# Substitutions in an antibody Fv against an integron gene cassette protein

Target, an integron gene cassette protein from Pseudomonadota: MPITPDQNQILAFAVYELRLLLAGHLGSNSQGDPSVRTAAHLAYALHNQALAVLEGKSFDPVQAVEAIAGVDKRFGENFLQQLSEAVNRAV

Starting Fv: VH: EVQLVESGGGVVQPGGSLRLSCVASGFTSDDYDTNWVRQAPGKGLEWVAFVQDFADQKYYAESVRGRFTISRDDSKNTVFLQMDSLRPEDTAIYYCAKVYPFFPGPDNDDASTHWGQGTLVTVSS VL: QSALTQPASVSGSPGQSITISCTGTSSGSIFLFEVSWYRQHPGEAPKAIIFDANKRPSGISNRFSGSKFGNTASLTISGLQAEDEADYYCAAPGAYEGMLFGGGTKVTVL

A model of the two together, with the target as the first chain:
Amino acid sequence: MPITPDQNQILAFAVYELRLLLAGHLGSNSQGDPSVRTAAHLAYALHNQALAVLEGKSFDPVQAVEAIAGVDKRFGENFLQQLSEAVNRAV
Amino acid sequence: EVQLVESGGGVVQPGGSLRLSCVASGFTSDDYDTNWVRQAPGKGLEWVAFVQDFADQKYYAESVRGRFTISRDDSKNTVFLQMDSLRPEDTAIYYCAKVYPFFPGPDNDDASTHWGQGTLVTVSS
Amino acid sequence: QSALTQPASVSGSPGQSITISCTGTSSGSIFLFEVSWYRQHPGEAPKAIIFDANKRPSGISNRFSGSKFGNTASLTISGLQAEDEADYYCAAPGAYEGMLFGGGTKVTVL
């Protein structure tokens, strides 16, 4: 029987592929568009967790949050706050 | 021209400690991931640990978890491997390798992996 | 135990083409999207010869080519020369591992 990916696998694959696509638009000297660099780093920050989902291994939410915090610190963003607000609105 | 230089290897008794350094120069980007890779005499390459430079995320091989710690000092372009509770099976040449996790268009050479020359660690009585 | 399986050795005569395989293990899917290949001459550090499955770093001869299909990646060396005699490793990232290596392939030029 064919295996149908679940929603977590589909979302994890999208994150993984977005990282690869965005990586093709960064320069060797890191002088690419700041928005593209931020997006690439956000996708890469989650790529280990995306791979874990695709490999059927445990997702580690603590490491995922810490990785996003690294992106926030590096680029002056507030993605963690935005995540918290989005989750609270869904409740 | 990019260069990686490992140092800090030596001879130590079982249960001892060593701290390896990997000093980077000539790199134009700070987005590299730094890996430690070891090779026991006559054996293949074995991944040990890595750190994502931008996010400070750290991962370890099961064989070294709890004994080895990777860290970095951005002000000196240096990544460290602190090795505690050393065992004879940790005897190897230890390489640092920088992997660029992104690749730009067709002309970018920085997308390849860069290796240092290695530093020898011998754990014996 | 390597997560990636390579033949222990491959040999060829000068001028021939050889191919080295790299296959993910059945204990978990190893995604070869970003497979890389490294050459190591005796007593030297490894050197990257292929990244991202089929791309060559600057300075690497076009005699080296890479490909992938399904769960298998391949390195092909055309026009085999004496200096190609070395150990060759494939590698790919894992979920919590930066570089998962194959066991290595010793290439002998006859």
């Amino acid at each position: 029987m064919p295996i149908t990916p679940d929603q977590n696998q589909i979302l994890a694959f999208a994150v993984y592929e977005l990282r690869l696509l965005l990586a093709g638009h960064l320069g060797s000297n890191s002088q690419g568009d700041p928005s593209v660099r931020t997006a690439a780093h956000l996708a890469y920050a989650l790529h280990n967790q995306a791979l874990a989902v695709l490999e059927g291994k445990s997702f580690d939410p603590v490491q995922a949050v810490e990785a996003i915090a690294g992106v926030d610190k590096r680029f002056g963003e507030n993605f963690l706050q935005q995540l918290s607000e989005a989750v609270n609105r869904a409740v | 021209e990019v260069q990686l230089v490992e140092s800090g290897g030596g001879v130590v008794q079982p249960g001892g400690s060593l701290r390896l350094s990997c000093v980077a120069s000539g790199f134009t980007s700070d987005d590299y991931d730094t890996n430690w890779v070891r090779q026991a005499p006559g054996k293949g390459l074995e991944w040990v640990a890595f750190v994502q430079d931008f996010a400070d995320q750290k991962y370890y091989a099961e064989s070294v978890r709890g004994r080895f710690t990777i860290s970095r000092d951005d002000s000196k372009n240096t990544v460290f491997l602190q090795m505690d509770s050393l065992r004879p099976e940790d005897t190897a040449i230890y390489y640092c390798a920088k992997v660029y996790p992104f690749f730009p268009g067709p002309d970018n050479d920085d997308a390849s992996t860069h290796w240092g020359q290695g530093t020898l660690v011998t754990v014996s009585s | 135990q390597s997560a990636l399986t390579q033949p222990a050795s491959v040999s060829g005569s000068p001028g021939q083409s050889i191919t080295i395989s790299c296959t993910g293990t059945s204990s978990g899917s190893i995604f070869l999207f970003e497979v890389s290949w490294y050459r190591q001459h005796p007593g030297e550090a490894p050197k990257a010869i292929i990244f991202d499955a089929n791309k060559r770093p600057s300075g690497i001869s076009n005699r080296f080519s890479g490909s992938k299909f399904g769960n298998t990646a391949s390195l092909t060396i055309s026009g085999l020369q004496a200096e190609d005699e070395a150990d060759y490793y494939c590698a790919a990232p894992g979920a919590y591992e930066g570089m998962l290596f194959g066991g290595g392939t010793k290439v002998t030029v006859l």

The site was largely helical. The heavy chain gathered around target H41 and Y44, flanked by R37 and R74, while the light chain reached from target Y16 across L51 to the loop at S58. Numbering runs sequentially along each chain, and residues without a chain label belong to the target.

All structures and binding effects here were predicted by computation, not measured. Each candidate was built on and compared with the template, the best design at that point.

## The light-chain loops, CDR-H1 and CDR-H3

With light-chain F31K and A95G, predicted affinity rose. The lysine gave up phenylalanine's packing on L54. The glycine kept a backbone hydrogen bond to N48 but lost the one to E55, along with the packing on L51 and A52. New hydrogen bonds elsewhere, including heavy-chain K58 to Q63, may have compensated. Both substitutions entered the template, their separate effects unknown.

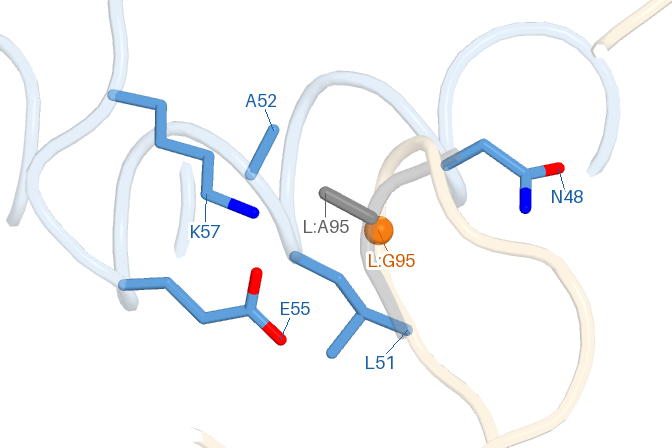
Light-chain A95G near target N48, L51, A52 and E55, with the old side chain gray, the new one orange and target residues blue. Each close-up shows one of several predicted models, with close polar atoms joined by dashes; a bond that most other predictions lack is treated as absent in the text.

Heavy-chain D31Y with light-chain G95F greatly weakened predicted affinity, and no reliable complex emerged. The aspartate had formed salt bridges with R37 and R74, which tyrosine cannot do, and the phenylalanine added bulk where the backbone met N48. Either could have been responsible.

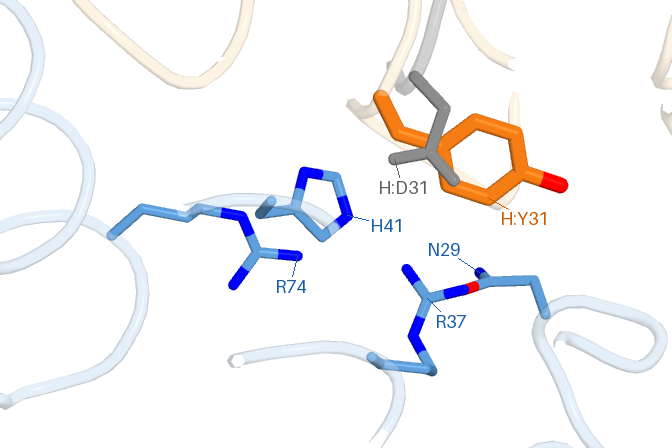
Heavy-chain D31Y near target R37, H41 and R74.

Given heavy-chain V99S and P104G plus light-chain G95A and Y96R, the candidate was expected to fall short of the template. The tyrosine had packed on Q49, A52 and K57 and hydrogen-bonded to Q49 and the loop backbone, whereas arginine only grazed N48 and A52. That loss plausibly outweighed the alanine's packing on L51, since the heavy-chain positions made little contact.

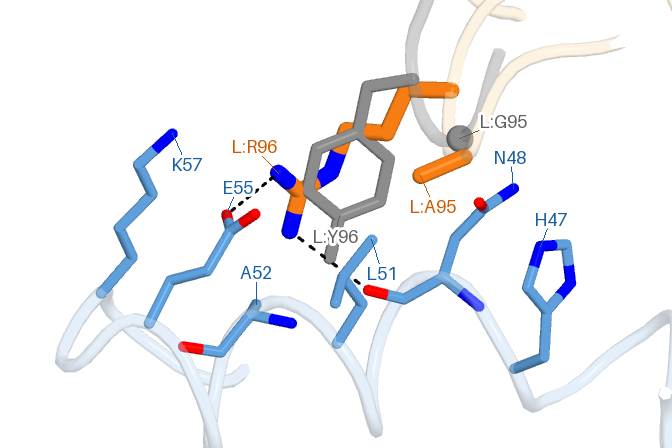
Light-chain Y96R and G95A near target N48, L51, A52 and K57, with the old binder laid onto the new pose.

Heavy-chain D33N with F103P was worth a look because it sharply impaired modelled binding. The asparagine kept aspartate's hydrogen bond to Y44 but not its packing, and heavy-chain D31 lost its salt bridge to R74. The proline gained packing on L20 and A23, so the damage may have arisen around CDR-H1.

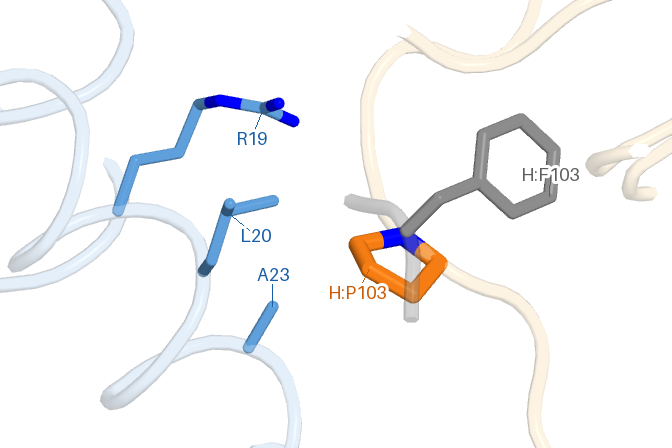
Heavy-chain F103P near target R19, L20 and A23.

With light-chain Y96Q alone, predicted affinity fell. Glutamine preserved the hydrogen bond to Q49 but lost the ring's packing and the bonds to the backbone of S58 and D60. Polarity alone apparently could not replace tyrosine's flat surface and reach.

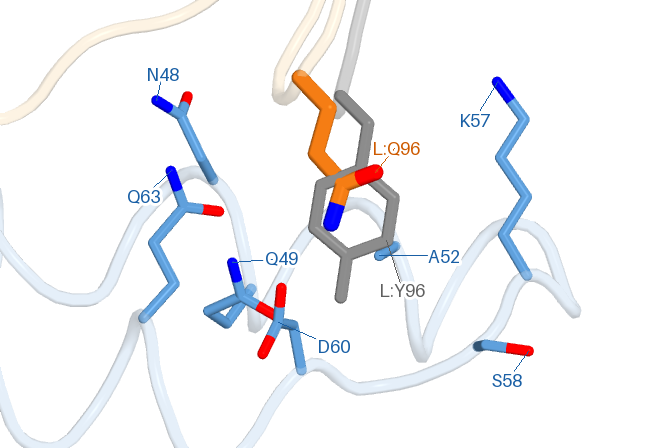
Light-chain Y96Q near target Q49, A52, K57, S58 and D60.

## CDR-H2 and the surface around target H41

Heavy-chain F54H greatly weakened predicted affinity. The phenylalanine had nestled against H41, Y44, A45 and R74. Histidine added a hydrogen bond to H41 but no longer packed on A45, suggesting that nonpolar coverage mattered more here than a polar partner.

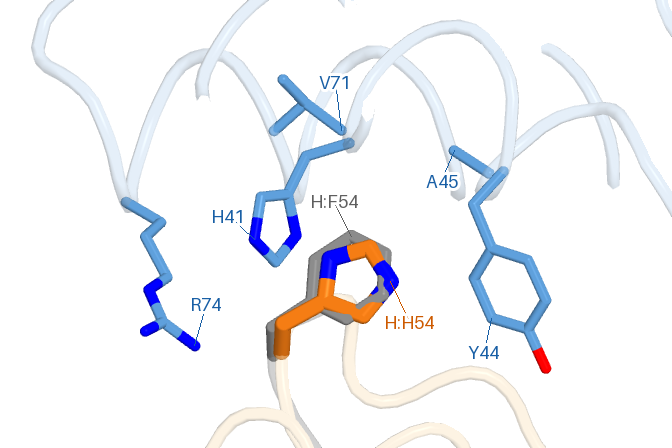
Heavy-chain F54H near target H41, Y44, A45 and R74.

Given heavy-chain F54W plus light-chain P93A, G95P and Y96H, the candidate was expected to fall far short of the template. It could not be placed reliably on the target. Two well-packed rings had changed, and proline constrained the backbone beside N48, so no single cause stood out.

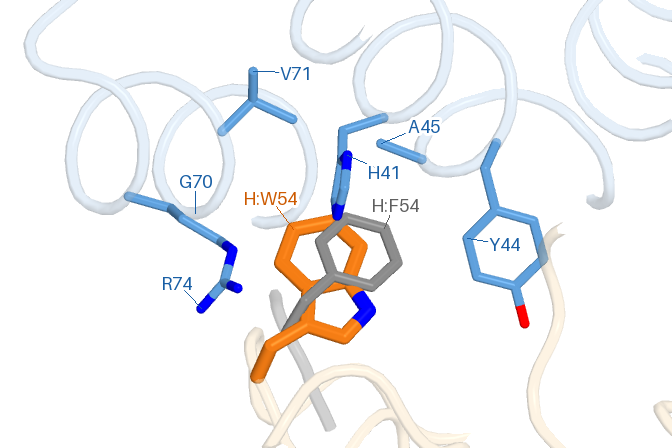
Heavy-chain F54W near target H41, Y44, A45 and V71.

Heavy-chain F50Q and F54L with light-chain F33Y and G94V merited attention for severely impairing modelled binding. The pose was uncertain. Leucine removed the ring beside H41, and tyrosine added a hydroxyl to a ring that had packed on Y16 and L51. The other positions had only brushed the target.

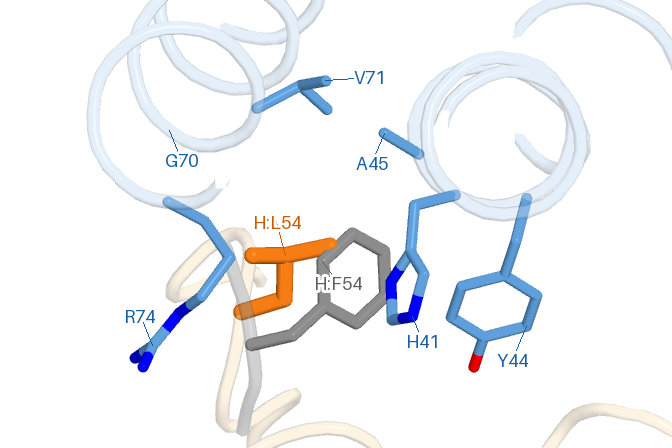
Heavy-chain F54L near target H41, Y44, A45 and R74.

With heavy-chain F54E alone, predicted affinity fell steeply, leaving no dependable pose. Although R74 lay nearby, a carboxylate was probably too costly to bury where the phenyl ring had packed.

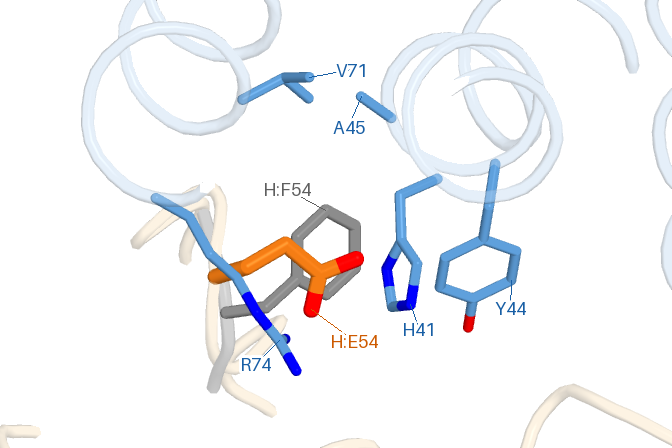
Heavy-chain F54E near target H41, Y44, A45 and R74.

## CDR-H3 and the light-chain contacts

Heavy-chain F103P and P104G with light-chain F33R and G95A left predicted affinity about as it was. The pose shifted. The arginine traded packing on Y16 and L51 for a salt bridge with E17, the proline packed on L20 and A23, and the alanine on L51 and A52. Heavy-chain F54 left Y44 and A45 and picked up F75. Gains and losses seemed to cancel, and the template stayed.

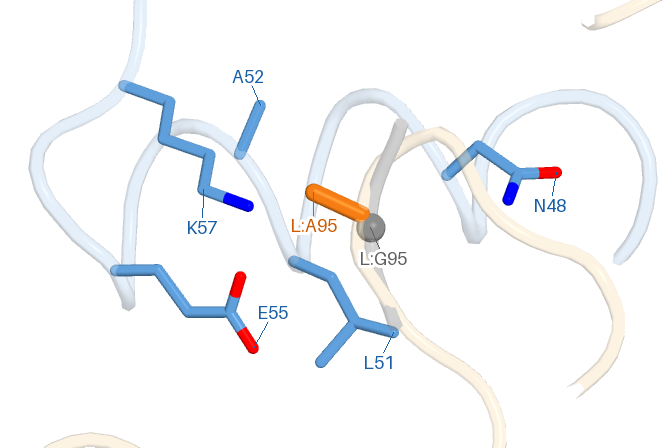
Light-chain G95A near target N48, L51 and A52.

Given light-chain G95N alone, the candidate was expected to bind far less well than the template, and its placement was unresolved. Glycine had hydrogen-bonded to N48 through its backbone. That close approach seemed to leave room for alanine but little more.

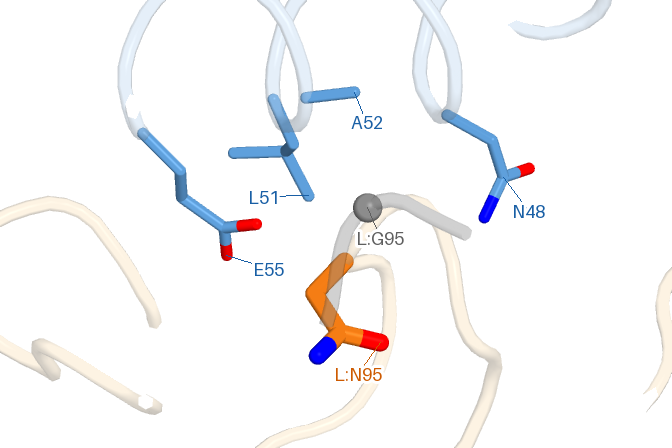
Light-chain G95N near target N48, L51, A52 and E55, with the variant laid onto the earlier design's pose.

Heavy-chain F102L with light-chain F33L, G95F and Y96I was of interest because it severely impaired modelled binding. No credible complex formed. The heavy-chain phenylalanine had packed among A23, L26, A40, H41 and Y44. Swapping it and the light-chain rings for aliphatic groups probably cost surface, but crowding at light-chain 95 could also explain the result.

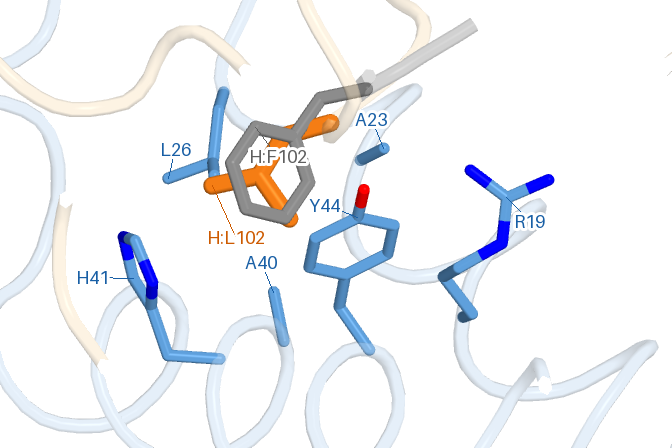
Heavy-chain F102L near target A23, L26, A40, H41 and Y44.

With heavy-chain F54L, A55P, P101F and F102Y, predicted affinity dropped sharply and the pose was again unreliable. The original residues had all packed on the target, the alanine on G70 and the proline on Y44. A hydroxyl may have been unwelcome among A23, L26 and A40, but its effect was not isolated.

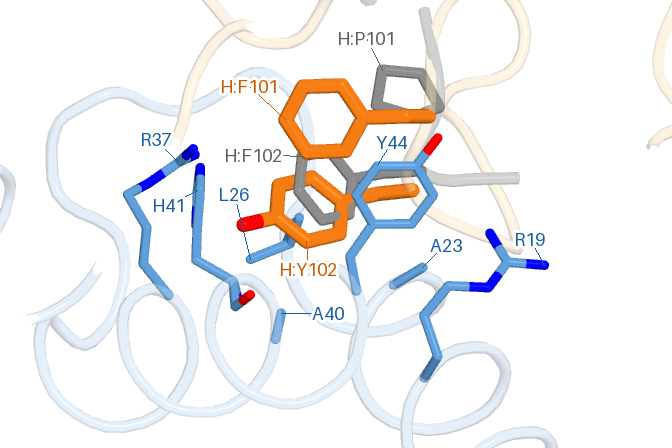
Heavy-chain F102Y and P101F near target A23, L26, H41 and Y44, with the variant laid onto the earlier design's pose.

Heavy-chain P101I greatly improved predicted affinity. Isoleucine still packed on Y44 but lost proline's backbone hydrogen bond to R19. Other contacts disappeared too, including the salt bridge from heavy-chain D31 to R74, so the contacts did not explain the gain. Freeing the backbone from proline's ring may have helped the loop settle. This became the template.

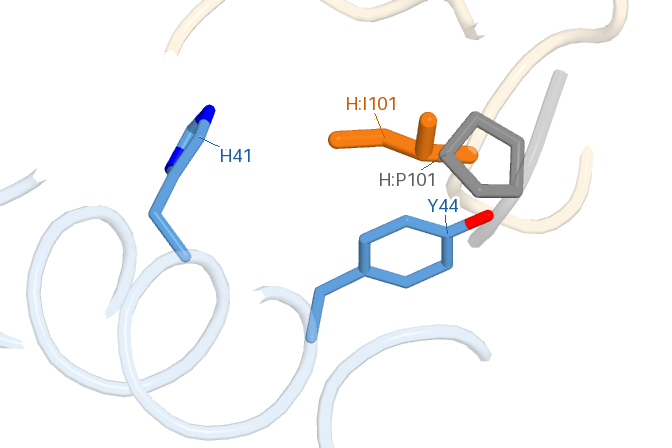
Heavy-chain P101I near target H41 and Y44.

## The aromatic contacts and neighbouring loops

Given heavy-chain F54W, I101P, P104S and N108D, the candidate was expected to fall far below the template. Tryptophan packed on V71 in place of R74. The restored proline recovered its bond to R19, while heavy-chain F103 lost its hold on A23 and G24. Undoing the isoleucine probably contributed, and the other two positions lay at the fringe.

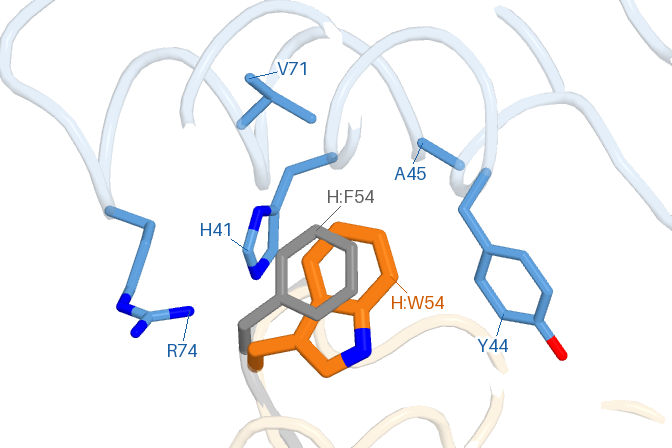
Heavy-chain F54W near target H41, Y44, V71 and R74.

Heavy-chain F54W, F102W and P106Y with light-chain P93I deserved a look because they strongly impaired modelled binding. The tryptophans reached V71 and Y44 respectively, but the first left R74, and heavy-chain Q52 stopped packing on Y44. The other substitutions made little or no contact. Larger rings may have strained the fit, though the contacts gave no clear cause.

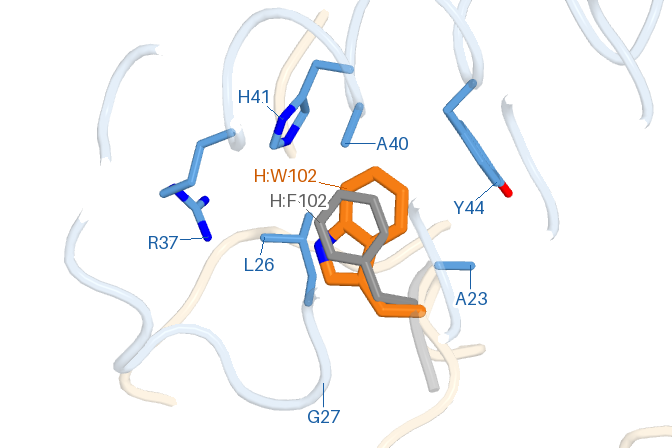
Heavy-chain F102W near target A23, L26, A40, H41 and Y44.

With heavy-chain F54W and light-chain Y96W, predicted affinity fell a long way. The heavy-chain tryptophan no longer packed on Y44, nor did heavy-chain D33 or Q52. The light-chain tryptophan kept packing on Q49 and A52 but lost K57 and tyrosine's hydrogen bonds. Both patches appeared to loosen.

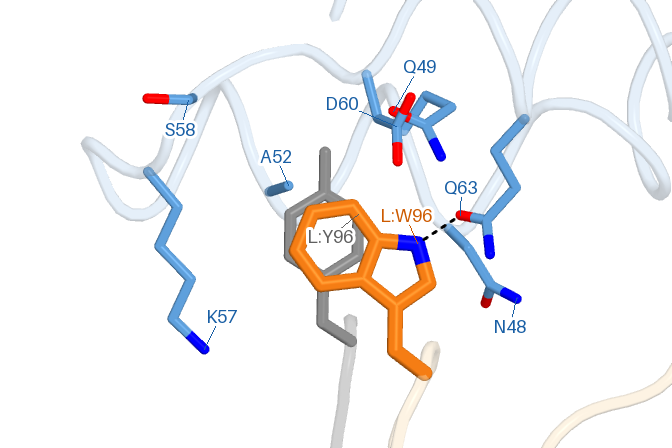
Light-chain Y96W near target Q49, A52, K57, S58 and D60.

Heavy-chain G105D, P106E and S112G with light-chain K31F improved predicted affinity. None of the new heavy-chain residues held a steady contact. The restored phenylalanine packed on Y16, L51 and L54, where lysine had reached only L51. Light-chain G95 gained a backbone bond to E55, and light-chain E97 paired with K57, despite nearing the like-charged E55. Broader nonpolar packing was a plausible cause, though not isolated. All four substitutions were kept.

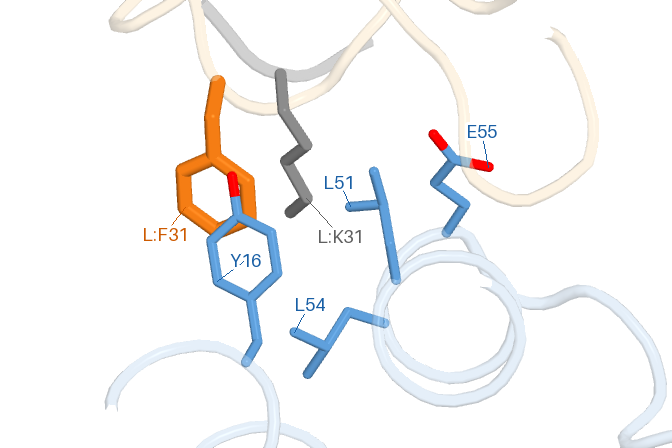
Light-chain K31F near target Y16, L51 and L54.

## The assembled interface

That candidate was the best overall, with a confidently modelled interface and far better predicted binding than the start. It carried heavy-chain P101I, G105D, P106E and S112G and light-chain A95G.

Final Fv: VH: EVQLVESGGGVVQPGGSLRLSCVASGFTSDDYDTNWVRQAPGKGLEWVAFVQDFADQKYYAESVRGRFTISRDDSKNTVFLQMDSLRPEDTAIYYCAKVYIFFPDEDNDDAGTHWGQGTLVTVSS VL: QSALTQPASVSGSPGQSITISCTGTSSGSIFLFEVSWYRQHPGEAPKAIIFDANKRPSGISNRFSGSKFGNTASLTISGLQAEDEADYYCAAPGGYEGMLFGGGTKVTVL

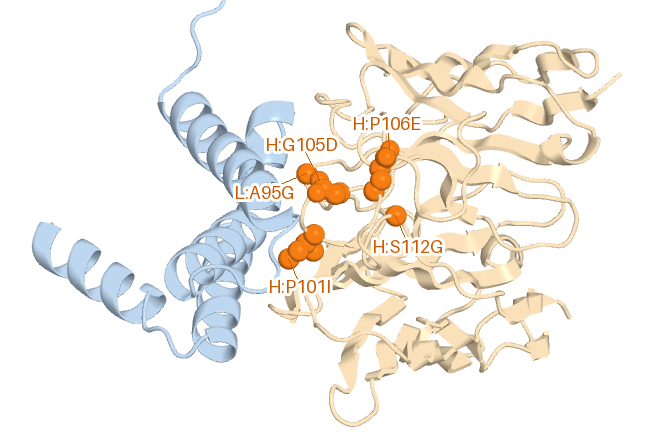
The final complex, with the target pale blue, the binder pale orange and side chains that differ from the start as orange spheres.

The predictions favored nonpolar contact around target H41 and Y44: phenylalanine at heavy-chain 54 and isoleucine rather than proline at heavy-chain 101, both supported by single substitutions. Phenylalanine at heavy-chain 102, against A23, L26 and A40, was also preferred, though only changed in combinations. Heavy-chain D30 and D31 supplied negative charge for R74 and R37, and heavy-chain D33 hydrogen-bonded to Y44.

On the light chain, the predictions favored tyrosine at 96 for packing and hydrogen bonding around target Q49 and the adjoining loop, a very small residue at 95 beside N48, and, less certainly, phenylalanine at 31 over Y16, L51 and L54. They argued against polar or charged residues at heavy-chain 54, anything larger than alanine at light-chain 95, and losing the light-chain 96 tyrosine. No candidate that enlarged an interface ring to tryptophan was predicted to bind better.